Biochemist: The target is a Fusarium protein of the 2'-5' RNA ligase superfamily, possibly just one domain of it.

Target sequence: MTVTTVPATHPIARRGPVSQMSTAELHQSSDLQHQRREAHIPKGSNDEEQLYILTLLTDNRHHDEMTALRRQWFPPRLLKVDAHITLFHALPGSKLSKVKADIADVAARTARFPIGVGYQDVYEMGKGVGIKLYAGQKRALSIRSELRDKWELFLSDQDRREKWRGHYTIMNK

Our starting point is a 63-residue minibinder: QYLRFSFEGFLMIRVSAKDYEEFLEAEGDDDDDDDDDDEDFKKVVESLKKMKPRSEEELEKLQ

Where does it sit?

Structural biologist: Its N-terminal strand pairs with target strands around L51–L57 and F113–V117. Its first helix lies near the target's H40 and H89, and its second near W73 and Y119. All structures and outcomes here are computed, with each substitution's effect inferred from how a prediction rates the interface.

Biochemist: Each step modifies the template, our best design so far. What do D29→L and K49→F do?

Structural biologist: Loop residue D29 only grazes the target, while K49, in the second helix, rests on target Y119. The pair is predicted to weaken binding. L29 reaches target H40 and H89, and F49 adds L69 and I170, but binder E27 and I48's precursor, L48, each lose a contact. The added hydrophobic bulk may disturb its neighbours.

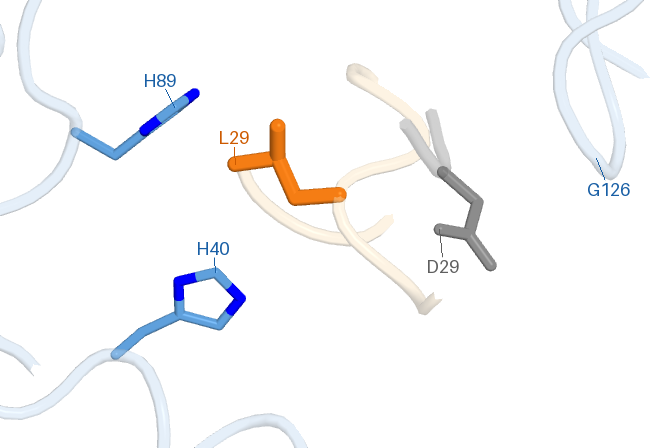
D29→L near target H40, H89 and G126, with the old side chain gray, the new one orange and target residues blue. Each close-up shows one of several predicted models, with close polar atoms joined by dashes; only those that persist from model to model count as bonds in the text.

Biochemist: And F5→I with R54→Q?

Structural biologist: F5, on the strand, lies against target H62, I85 and I115; loop residue R54 forms a salt bridge with target D59. This variant scores below the template. It has no reliable pose, so I cannot separate losing the ring from losing the charge.

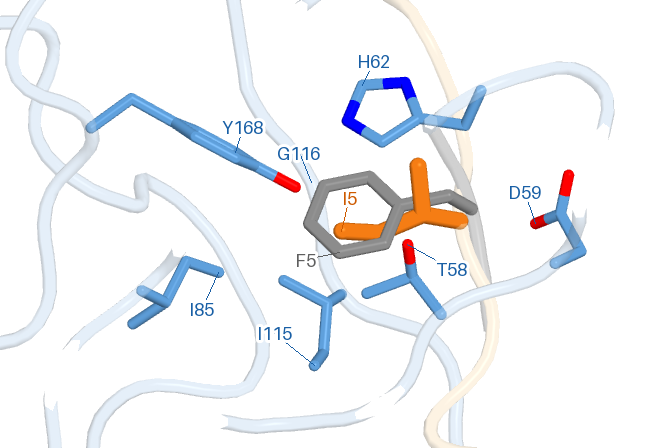
F5→I beside target H62, I85 and I115.

Biochemist: What about F10→W and F41→L?

Structural biologist: Strand residue F10 sits among the target's hydrophobic L54, L87, I103 and I143. F41, in the second helix, covers target V122–E124. The result is expected to be a weaker binder. Its placement is uncertain, though tryptophan may be too large for that pocket.

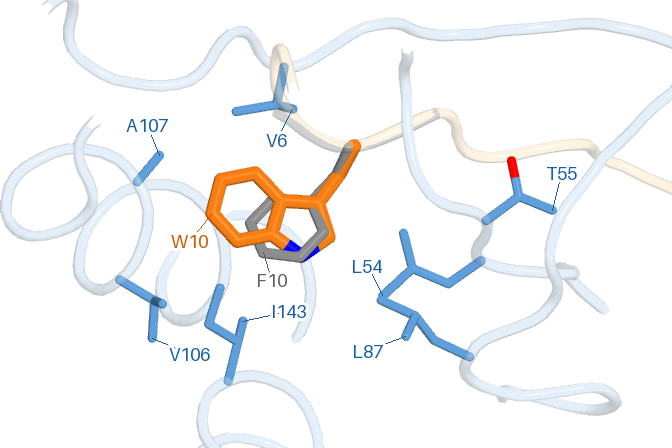
F10→W among target L54, L87, V106 and I143.

Biochemist: Suppose we take F5→G with S6→L?

Structural biologist: F5 has the contacts I described, and S6 hydrogen-bonds through its backbone to target D59. This design is predicted to bind more tightly and becomes the template. G5 gives up the ring's contacts but keeps its backbone bond to target I115, while L6 adds packing against F113 and P114. Leucine may compensate, or glycine may ease the strand's fit.

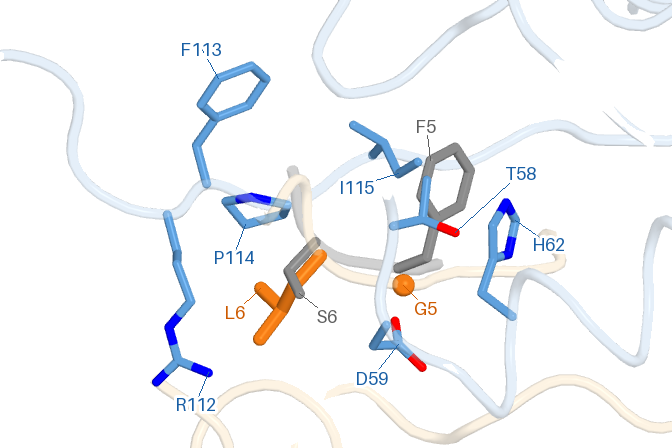
F5→G and S6→L near target D59, F113, P114 and I115.

Biochemist: How do R4→V and D31→L fare?

Structural biologist: R4 on the strand hardly meets the target; D31 in the acidic loop bonds to target Q158 and R161. Predicted binding is about unchanged, so the template stays. V4 gains target G116 and Y134 while L31 loses the polar bonds, and these effects may cancel.

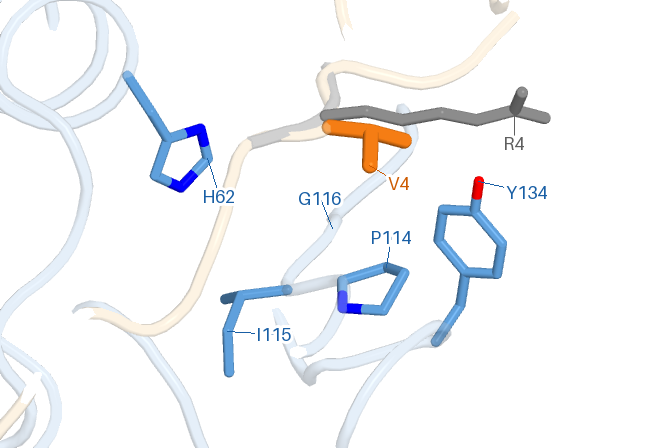
R4→V near target G116 and Y134.

Biochemist: And G5→N with D40→N?

Structural biologist: G5 contributes its backbone bond, and D40, in the second helix, touches target M171 and pairs with K173. The variant scores far below the template. There is no dependable pose to explain why. Crowding at position 5 is too simple an answer, since phenylalanine fits there in the starting design.

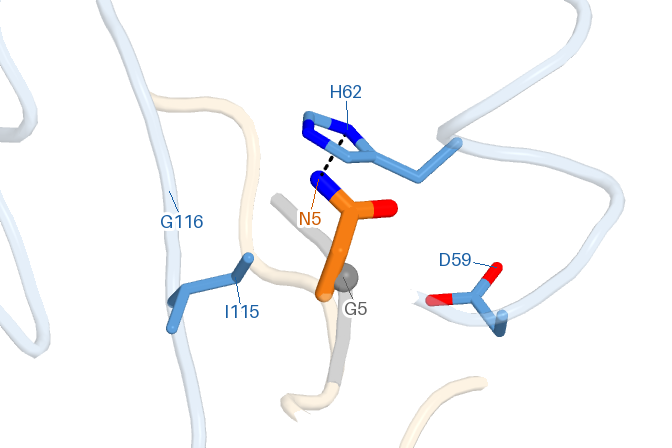
G5→N near target H62, I115 and G116.

Biochemist: What happens with D30→E, D40→Y and F41→L together?

Structural biologist: Loop residue D30 hydrogen-bonds to target H89 and Q158, D40 pairs with K173, and F41 covers V122–E124. The design scores level with the template and is not kept. E30 bonds to target H167, Y40 retains M171 without the salt bridge, and L41 shifts toward K127 and M171. That tolerance casts suspicion on F10→W and G5→N in the earlier steps, without isolating either.

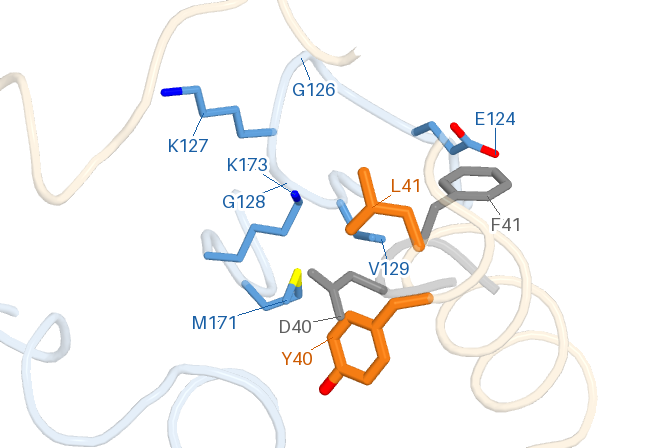
F41→L and D40→Y near target E124, K127, M171 and K173, with the old binder laid onto the new pose.

Biochemist: Where do R14→Y and L48→A take us?

Structural biologist: Strand residue R14 lies on target Q50 and Y52; L48, in the second helix, meets L69, Y119 and I131. Together the substitutions are predicted to weaken binding. Y14 keeps its partners and adds hydrogen bonds, but A48 scarcely reaches the target. Lost hydrophobic packing at 48 is the likelier cause.

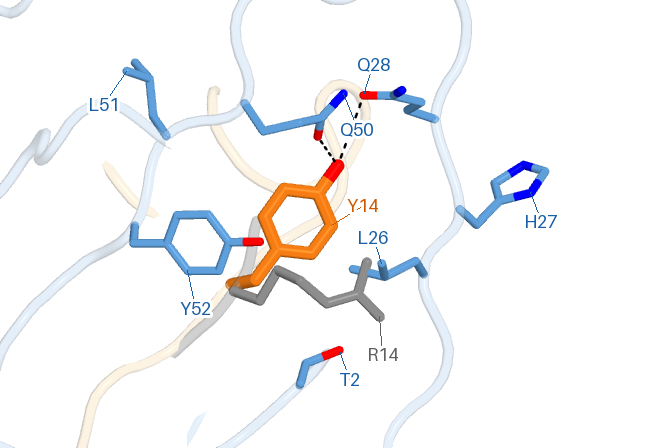
R14→Y beside target T2, Q50 and Y52.

Biochemist: What of D19→N and L62→F?

Structural biologist: D19, in the first helix, touches target M21, and L62, in the third, makes a backbone bond to R112. No clear change in binding is predicted, and the template stands. N19 adds a bond to target M21's backbone, while F62 finds no lasting partner, perhaps an even trade.

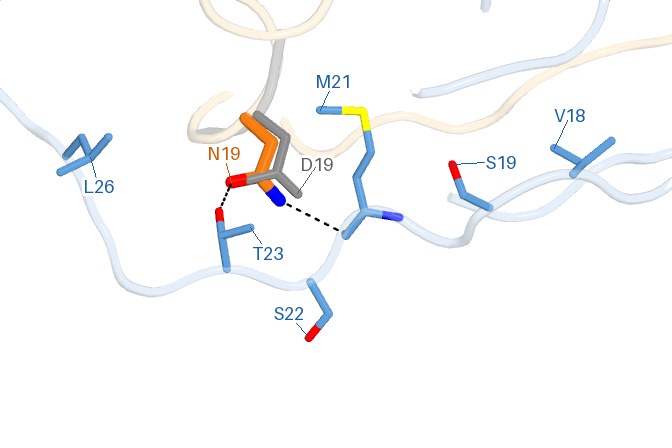
D19→N near target M21, S22 and T23.

Biochemist: And Y2→L with S16→A?

Structural biologist: Y2, just before the strand, spans target V117, G118 and Y134; S16, at its far end, only brushes the target. This version is predicted to bind more weakly. L2 keeps only V117, and binder A17 loses its backbone bond to target E49. Both ends of the strand may be less well held.

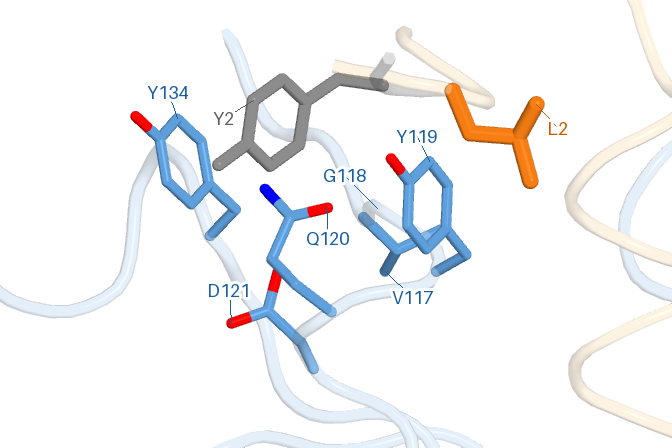
Y2→L near target V117, G118 and Y134.

Biochemist: How about E8→L and F41→I?

Structural biologist: Strand residue E8 lies along target L57–D59 and forms a salt bridge with R112; F41 still covers V122–E124. The variant scores about the same, so it is set aside. L8 keeps the packing without the bridge, and I41 settles toward target V129 and M171. The bridge seems dispensable here.

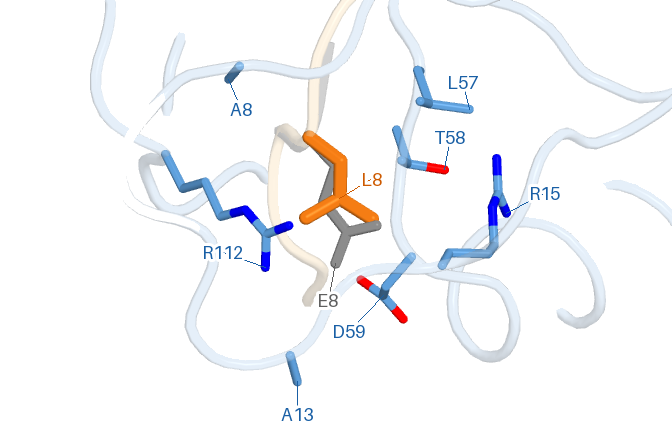
E8→L beside target L57, D59 and R112.

Biochemist: What do R4→W and L48→I give?

Structural biologist: R4 makes little contact, and L48 meets target L69, Y119 and I131. The design is expected to be a stronger binder, and both substitutions carry forward. W4 spreads over target P114–G116 and A135, with a backbone bond to H62, while I48 keeps L69 and Y119. The broad indole ring plausibly covers surface that arginine leaves unused.

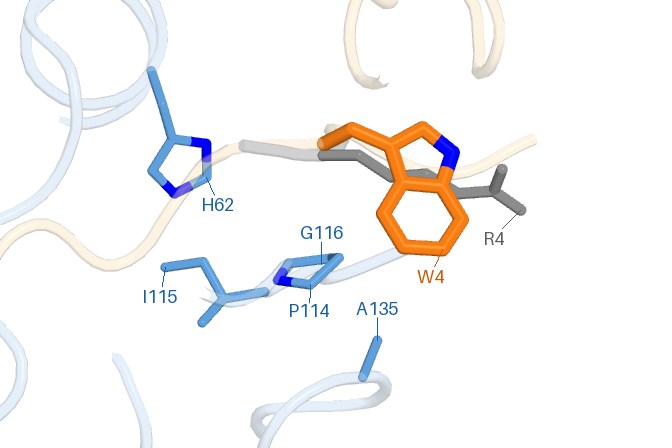
R4→W near target H62, P114, G116 and A135.

Biochemist: And the combination of L6→W, F23→M and E27→H?

Structural biologist: L6 touches target D59, R112 and F113. In the first helix, F23 meets target M21 and I53, and E27 hydrogen-bonds to H84, T86 and T169. The combination scores below the template. The pose shifts; W6 still packs, but M23 and H27 largely lose touch. Loosening that helix may be the cost.

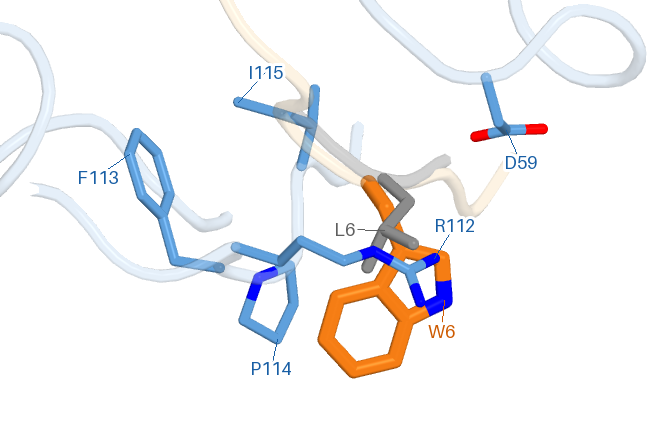
L6→W beside target R112, F113 and P114.

Biochemist: What about E8→R, L59→F and L62→F?

Structural biologist: E8 lies along target L57–D59 and R112. In the third helix, L59 touches target P114 and L62 bonds to R112. These substitutions are predicted to strengthen binding, giving a new template. R8 hydrogen-bonds to target N60 and T58's backbone, despite the like charge of nearby R15. F59 keeps P114, and F62 now meets target D59. Arginine's reach may help, but no variant isolates it.

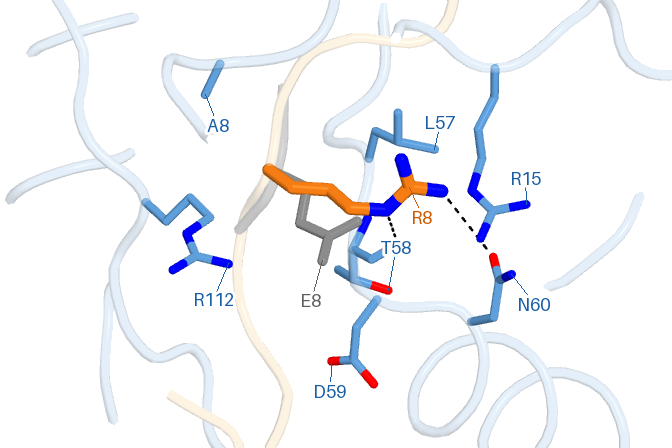
E8→R near target R15, T58, N60 and R112.

Biochemist: How does L6→I with D29→N compare?

Structural biologist: L6 packs as before, and D29 now forms a salt bridge with target R36. The variant is expected to be a weaker binder. I6 loses packing against target D59 and F113, N29 trades the bridge for a backbone bond to G126, and binder F10 loses its bond to target V6. Branching close to the backbone may suit position 6 poorly, though the lost charge could also matter.

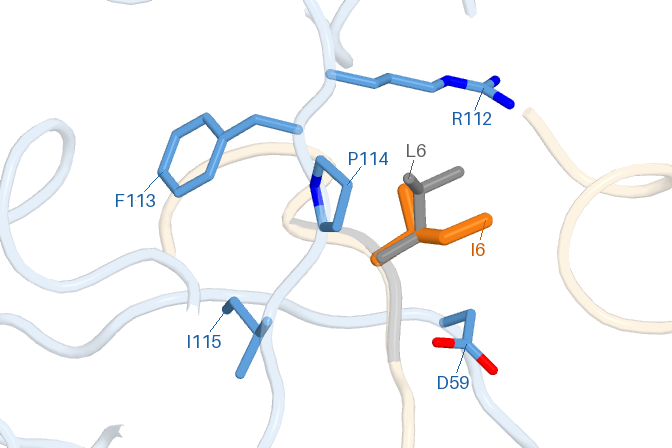
L6→I beside target D59, R112 and F113.

Biochemist: And W4→L with D19→V?

Structural biologist: W4 covers target P114–G116 and A135, while D19 touches S22 and bonds to T23's backbone. This design is predicted to bind far more weakly. L4 only skims the surface, and V19 has no stable contact. That fits a preference for a broad ring at 4, although the lost polar bond may contribute.

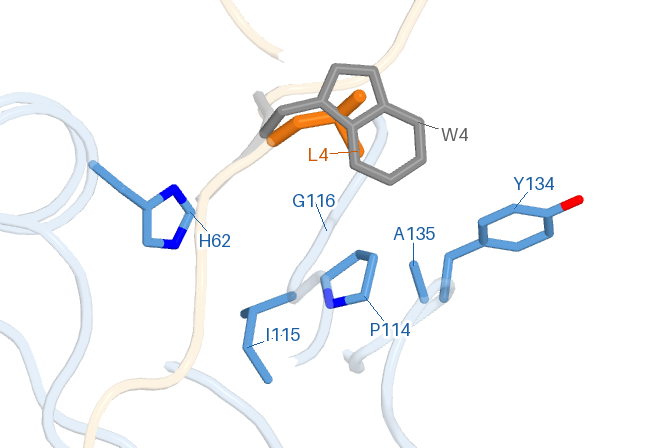
W4→L near target P114, G116 and A135.

Biochemist: What do R8→M and E58→D do?

Structural biologist: R8 hydrogen-bonds to target T58 and N60, and E58, in the third helix, pairs with target R61. The variant scores far below the template. M8 still packs but lacks those bonds, and the shorter D58 no longer holds R61. Since leucine is tolerated at 8 in an earlier template, I would not blame methionine alone.

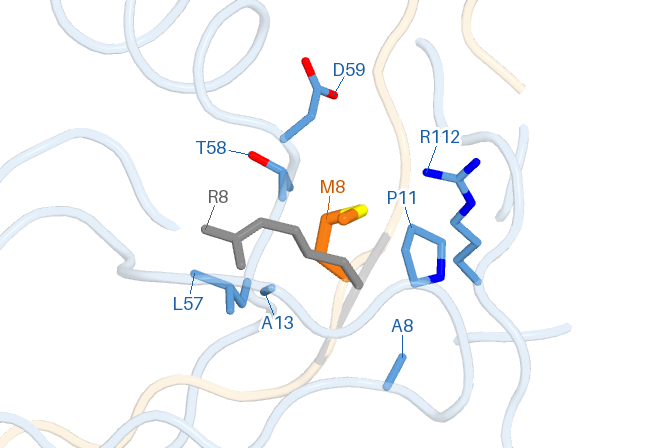
R8→M near target A13, T58, D59 and R112.

Biochemist: So which design comes out best?

Structural biologist: The one carrying R4→W, F5→G, S6→L, E8→R, L48→I, L59→F and L62→F. It scores far above the start and has a confidently predicted interface: QYLWGLFRGFLMIRVSAKDYEEFLEAEGDDDDDDDDDDEDFKKVVESIKKMKPRSEEEFEKFQ

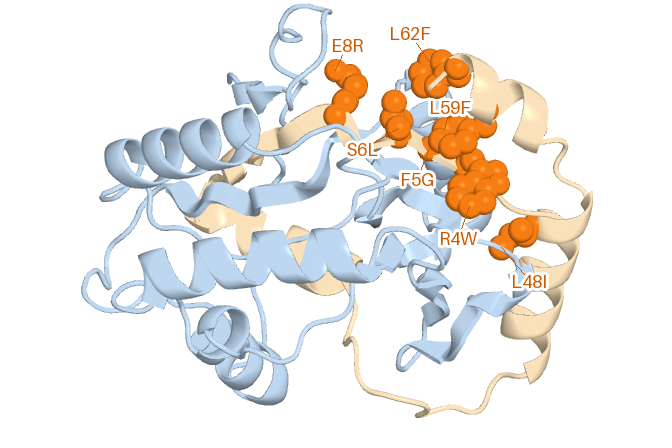
The final complex, with the target pale blue, the binder pale orange and side chains that differ from the start as orange spheres.

Biochemist: What does this target want from a binder?

Structural biologist: The predictions favor a strand that pairs with the target's backbone and presents well-fitted side chains. On the binder, that means aromatic rings at 2 and 4, glycine at 5 with leucine at 6, a long hydrogen-bond donor at 8, and phenylalanine at 10 in the hydrophobic pocket. Beyond the strand, they favor F23 against target I53, E27 bonding to target H84 and T86, leucine or isoleucine at 48, and an acid at 58 long enough to reach target R61. Position 41 appears to accept several hydrophobic shapes.

They argue against shrinking 2, 4 or 48, enlarging 10, putting isoleucine or asparagine at 5, replacing leucine at 6 with isoleucine or tryptophan, and stripping the polar contacts at 27 or 58. Because the substitutions come in groups, each preference remains an inference.